Engineer: The target is a polyketide cyclase: MSFDAHHISQTIRRDPSDIAVFGGNPANLPQWAAGLSEGIRNEEGRWITDSPMGEVEVKFRPGIEFGILDHDVIFPDGTSMHNPLRVLHNDDVSEVVFTVYRLPNVSDEEFARDIAAVEKDLERLRDVLEG

The starting nanobody, numbered sequentially like the target, is: EVQLVESGGGVVQPGRSLRLSCAASGFTLSDYRMHWVRQAPGKGLEWIGNIIPDGSAFYNPSLKSLVTISRDDSTNTLYLQMNSLRAEDTAIYYCARFSSGSRTIANLELFLSWGKGTLVTVSS

Folding the sequences together gives this model.
């Protein structure tokens, strides 16, 4: 079964490698990802944050050197949610692409709010990197 | 319309037990991950635990021996049993429905539907 997909892009005027090193480092997430404003900590190689839904782990997949910033969000009940995030070369700029999927029981309004929040986070990422 | 109404709060003496209720309407409780969260005066939100569709419950490790989450599917009601209450358990207690929405860390709170809360005061 497939889900509706929405690809959110942000042009950033920095080298793709600079973006990937910054955005792929979990320690930097609080600087641009709004849901991590309370911070993130490393516990024996695991990147952990507290949330209203419990202690959550953020786990990046390999491939940062190739612009792959895909990561999983893992909740205390064992639920794992995958977040595709890519840095693409575009001549003298880069394109950062975050993909959201519309899962079952997600309303149009909830999906739109998710999209808008991701757009805002990518704008913050641009501002941090270009600033 | 999704509604969550907490009840059962009040003033209670230390060492006593209390059961909170969360009446849900507009959706079937057993289709969703349901959470209990509390906020003590001057503090941030603290996750207590959840119950997922198959009936399994998961708890904040610091509270695990003191709380039990259950639900009654026939009345569409979520429960929080709290034992051996202490002054530090004074808080507003919320139930929350997690929709199976976004997978982004940035928006976790956007996918919770919250009740209005019920105040528990533990006072000698």
């Amino acid at each position: 079964m497939s889900f509706d997909a929405h690809h959110i892009s942000q042009t950033i005027r920095r080298d793709p490698s600079d973006i990937a090193v910054f955005g792929g480092n979990p320690a930097n997430l609080p600087q641009w990802a709004a849901g991590l404003s309370e911070g993130i900590r490393n516990e024996e190689g695991r990147w952990i944050t507290d949330s209203p839904m419990g202690e959550v782990e953020v786990k990046f997949r390999p491939g940062i050197e190739f612009g792959i910033l895909d990561h999983d969000v893992i909740f205390p009940d064992g639920t794992s949610m995958h977040n595709p995030l890519r840095v693409l070369h575009n001549d003298d700029v880069s394109e950062v692409v975050f993909t959201v999927y519309r899962l079952p029981n997600v309303s149009d309004e909830e999906f739109a709010r998710d999209i808008a929040a991701v757009e805002k986070d990518l704008e913050r990422l641009r501002d941090v990197l270009e600033g | 319309e999704v509604q969550l109404v907490e009840s059962g709060g009040g003033v209670v003496q230390p060492g006593r037990s209390l059961r909170l209720s969360c009446a849900a309407s507009g959706f079937t409780l057993s289709d969703y991950r349901m959470h209990w969260v509390r906020q003590a005066p001057g503090k941030g939100l603290e996750w207590i635990g959840n119950i997922i569709p198959d009936g399994s419950a998961f708890y904040n490790p610091s509270l695990k021996s003191l709380v039990t989450i259950s639900r009654d599917d026939s009345t569409n009601t979520l429960y929080l049993q709290m034992n051996s209450l202490r002054a530090e358990d004074t808080a507003i207690y919320y139930c929350a429905r997690f929709s199976s929405g976004s997978r982004t860390i940035a928006n976790l709170e956007l996918f919770l539907s919250w009740g209005k809360g019920t105040l528990v005061t533990v006072s000698s």

Analyst: All structures and effects on binding here are computed predictions, not measurements.

Engineer: Take serine 99 to tyrosine with arginine 103 to glutamate, both in CDR3. The serine grazes target Glu110, while the arginine meets target Met81, Asn83 and Leu103.

Analyst: This mutant is predicted to bind worse. Its placement is too uncertain for contacts to explain why.

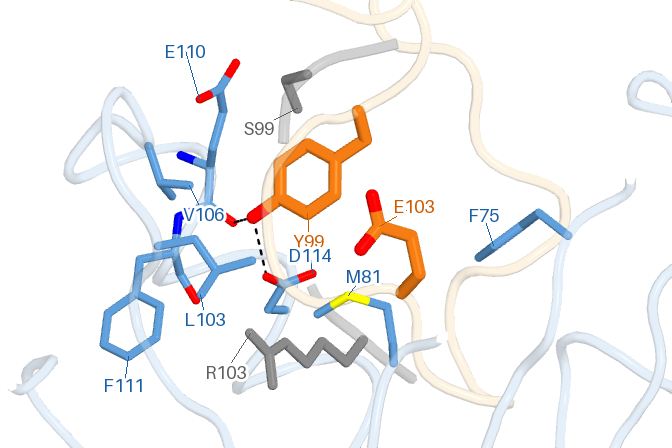
Serine 99 to tyrosine and arginine 103 to glutamate near target Met81 and Glu110, with old side chains gray, new ones orange and target residues blue. Throughout, dashed lines are the polar contacts of just the one model drawn; the text counts only contacts that most of the models share.

Engineer: What about phenylalanine 111 to serine in CDR3? The ring lies against target Asp114.

Analyst: It is expected to be a far stronger binder, and becomes the parent sequence. The serine only brushes target Met53, while binder Leu112 gains target Pro52. Removing a greasy ring from beside a carboxylate probably lets the loop settle.

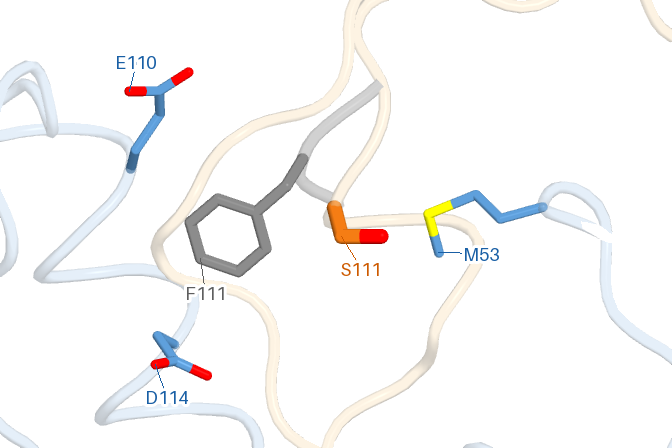
Phenylalanine 111 to serine, with target Met53 and Asp114.

Engineer: And phenylalanine 58 to tryptophan in CDR2, with arginine 97 to asparagine in CDR3? The ring touches target Asp77, and the arginine salt-bridges target Glu110.

Analyst: The pair is predicted to bind worse. Tryptophan keeps the ring's contact, but asparagine has no steady partner, so I suspect the lost bridge.

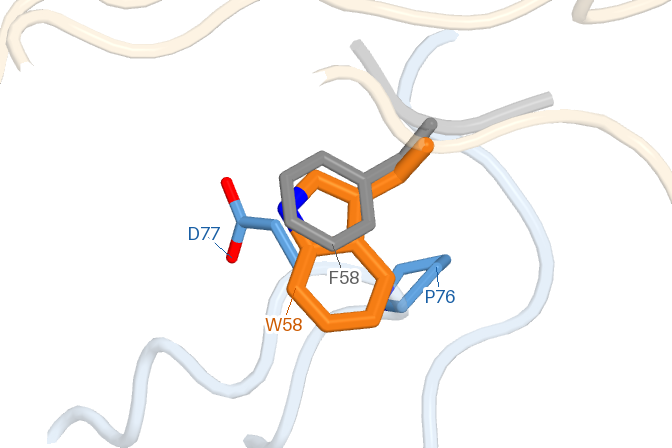
Phenylalanine 58 to tryptophan beside target Pro76 and Asp77.

Engineer: Consider histidine 35 to isoleucine in CDR1, with arginine 103 to valine. The histidine touches target Met53; the arginine now meets target Phe98 and the Tyr101 backbone.

Analyst: A weaker binder is expected. Isoleucine keeps target Met53 and valine meets target Phe75, Met81 and Asn83, but binder Ile52 and Leu108 lose contacts. Either mutation could be responsible.

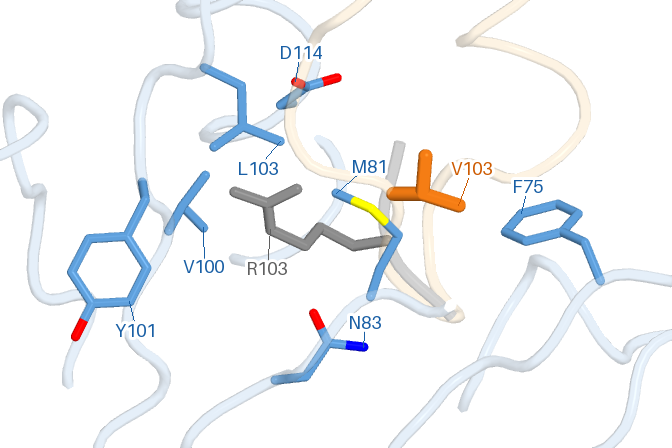
Arginine 103 to valine among target Phe75, Met81 and Asn83.

Engineer: How about phenylalanine 58 to leucine, with leucine 108 to isoleucine in CDR3? The originals touch target Asp77 and Met53, respectively.

Analyst: That mutant is predicted to bind worse. Both contacts survive, joined by target Pro76 and Ser51, but binder Arg103 loses its hydrogen bond and Leu112 leaves target Pro52. The altered shapes may shift CDR3.

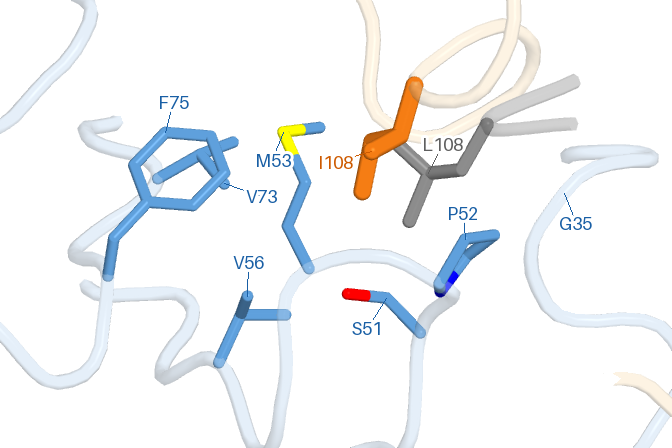
Leucine 108 to isoleucine near target Ser51 and Met53.

Engineer: What does glycine 101 to serine do? This CDR3 glycine only skims target Val106 and Asp114.

Analyst: It is predicted to bind better and joins the parent sequence. The serine touches target Phe111 and hydrogen-bonds target Asp114 through both backbone and side chain, while binder Ser102 pairs backbones with target Tyr101. A small hydroxyl seems well suited to that carboxylate.

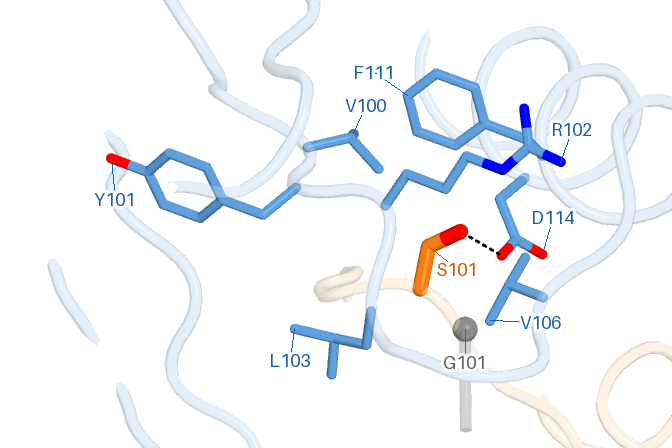
Glycine 101 to serine, with target Tyr101, Phe111 and Asp114.

Engineer: Suppose arginine 97 to asparagine comes with serine 101 to isoleucine. Their main target partners are Glu110 and Asp114.

Analyst: Then a far weaker binder is expected. The salt bridge disappears, and isoleucine hardly reaches target Met81 and Asp114. Losing two polar anchors together is the likely cause.

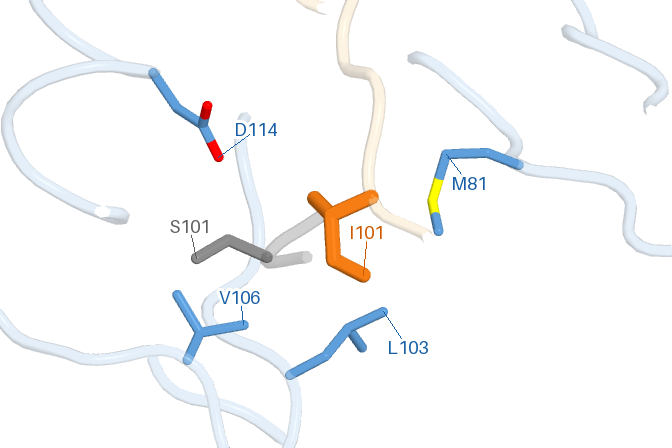
Serine 101 to isoleucine near target Met81 and Asp114, with the old binder overlaid on the new pose.

Engineer: And arginine 33 to lysine in CDR1? The arginine salt-bridges target Asp77 and hydrogen-bonds target Thr79.

Analyst: It is predicted to bind about equally well, so the parent sequence stands. Lysine keeps both interactions, suggesting that either positive side chain serves.

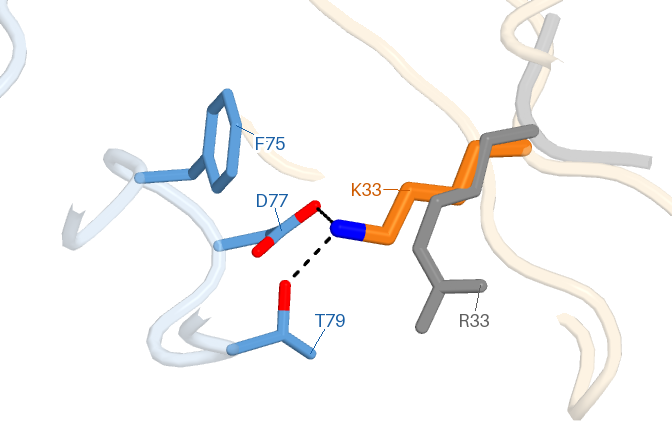
Arginine 33 to lysine beside target Asp77 and Thr79.

Engineer: What of phenylalanine 98 to leucine, where CDR3 rests on target Met53?

Analyst: This one is predicted to bind worse. Leucine keeps that contact, but binder Ser102 loses target Tyr101. The larger ring may brace the loop.

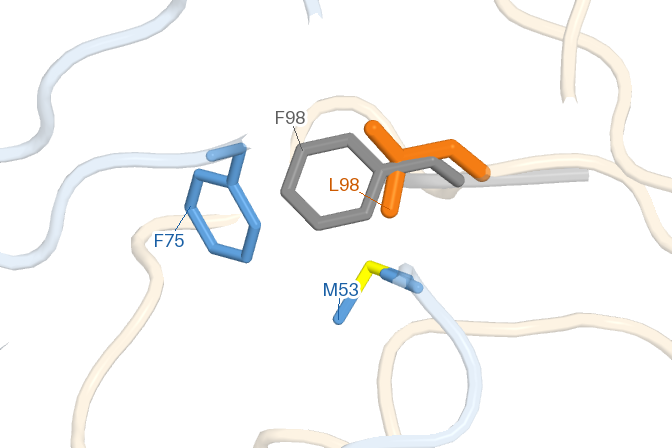
Phenylalanine 98 to leucine, with target Met53 and Phe75.

Engineer: Take phenylalanine 58 to lysine, with alanine 106 to threonine in CDR3. The ring leans on target Asp77, and the alanine grazes target Asp121.

Analyst: The mutant is expected to be a weaker binder. Lysine touches the same aspartate without a salt bridge, and threonine meets target Ala117. Contacts with target Tyr101 and Val73 go, perhaps because CDR3 is displaced.

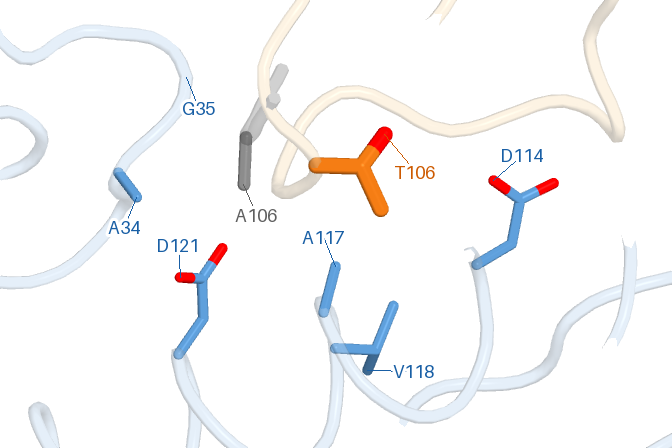
Alanine 106 to threonine near target Ala117 and Asp121.

Engineer: How does asparagine 50 to tyrosine fare? This CDR2 asparagine hydrogen-bonds target Asp77.

Analyst: It is predicted to bind worse, although tyrosine bonds that aspartate and reaches target Pro76. Binder Ile52 loses the aspartate, hinting at crowding, but the contacts give no clear explanation.

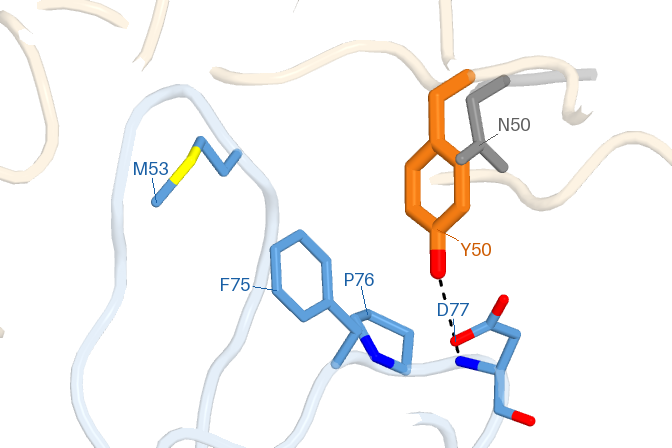
Asparagine 50 to tyrosine beside target Pro76 and Asp77.

Engineer: And serine 102 to isoleucine with asparagine 107 to isoleucine, both in CDR3? The serine pairs with target Tyr101; the asparagine skims target Ala34, Gly35 and Ala117.

Analyst: Together they are expected to give a weaker binder. Binder Ile107 rests on target Ala117, but binder Ile102 loses the backbone pairing, which may outweigh that gain.

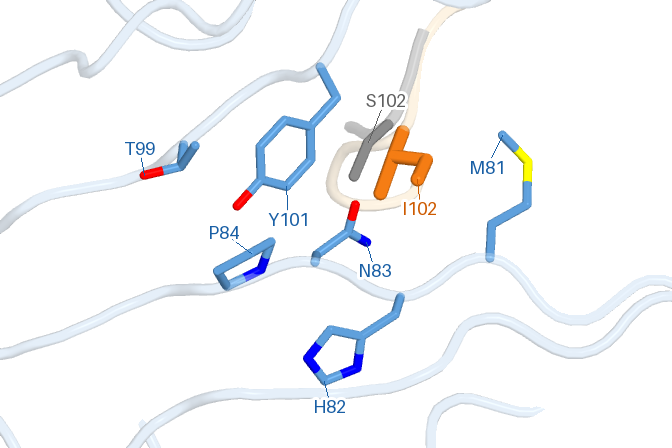
Serine 102 to isoleucine among target Met81, Asn83 and Tyr101.

Engineer: What about serine 102 to glycine with serine 111 to phenylalanine? The first pairs with target Tyr101, and the second brushes target Met53.

Analyst: This combination is predicted to bind worse. Glycine loses the pairing, and the ring returns to target Asp114. A looser loop and a ring beside a charge could both contribute.

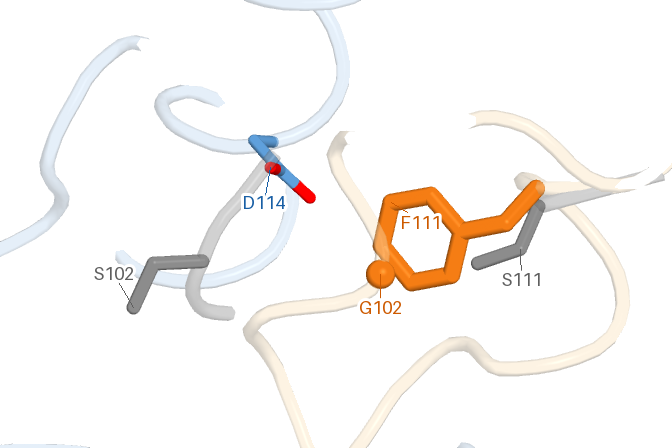
Serine 102 to glycine and serine 111 to phenylalanine near target Asp114, with the old binder overlaid on the new pose.

Engineer: Consider arginine 97 to histidine, at the salt bridge to target Glu110.

Analyst: It is predicted to bind far worse. Histidine scarcely reaches the glutamate, probably because it is shorter and mostly uncharged. This single mutation supports suspecting the same bridge in the asparagine mutants.

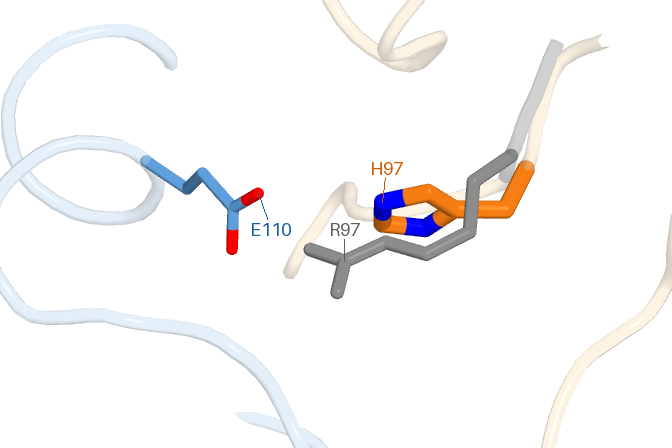
Arginine 97 to histidine, with target Glu110.

Engineer: And leucine 112 to arginine? This CDR3 leucine covers target Pro52 and Met53.

Analyst: A weaker binder is expected. The new arginine sits near target Arg113, apparently trading hydrophobic contact for charge repulsion.

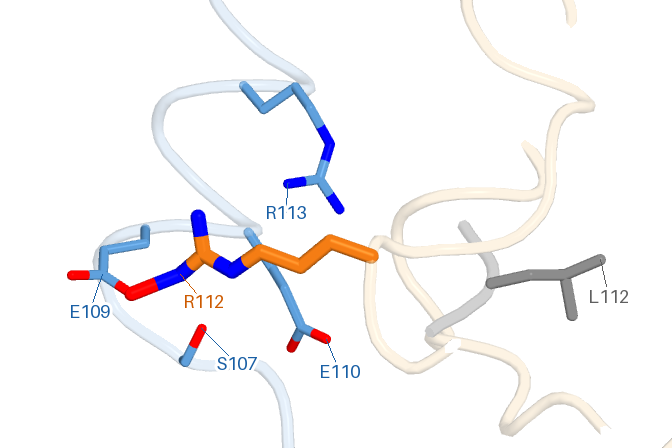
Leucine 112 to arginine near target Glu110 and Arg113, with the old binder overlaid on the new pose.

Engineer: What about arginine 33 to lysine with arginine 103 to serine? The first holds target Asp77 and Thr79; the second now has no steady partner.

Analyst: This mutant is predicted to bind better and becomes the parent sequence. Lysine keeps both partners, and the serine's backbone bonds target Asn83. Binder Tyr32, Ser99 and Ser102 gain hydrogen bonds to target Asn105, Arg113 and Tyr101, respectively. Since lysine alone changes little, the serine probably helps, by clearing unused bulk.

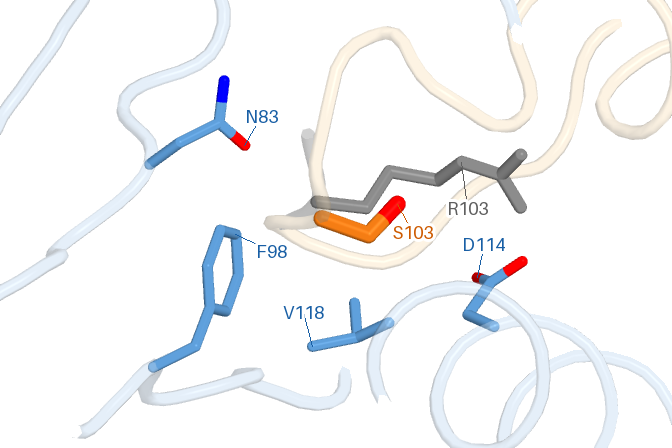
Arginine 103 to serine near target Asn83 and Phe98.

Engineer: Which design comes out best overall?

Analyst: That one, which is predicted to bind far better than the start. It carries arginine 33 to lysine, glycine 101 to serine, arginine 103 to serine and phenylalanine 111 to serine: EVQLVESGGGVVQPGRSLRLSCAASGFTLSDYKMHWVRQAPGKGLEWIGNIIPDGSAFYNPSLKSLVTISRDDSTNTLYLQMNSLRAEDTAIYYCARFSSSSSTIANLELSLSWGKGTLVTVSS

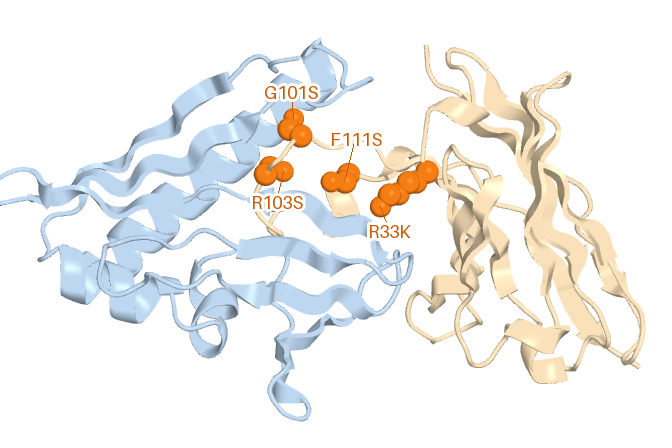
The final complex, target pale blue and binder pale orange, with side chains that differ from the start as orange spheres.

Engineer: So what does this target want from a binder?

Analyst: The predictions favor polar partners for its acidic residues: binder Arg97 for target Glu110, binder Ser101 for target Asp114, and binder Asn50 plus lysine or arginine at 33 for target Asp77. They also favor covering target Pro52 and Met53 with the binder's hydrophobic Trp47, Phe98, Leu108 and Leu112. Small serines suit binder positions 102, 103 and 111, the first two bonding through their backbones.

In the binder, they disfavor losing Arg97, phenylalanine at 111, arginine at 112, tyrosine at 50 and leucine at 98. Every mutant replacing binder Phe58 is also predicted to bind worse, though each carries a second mutation.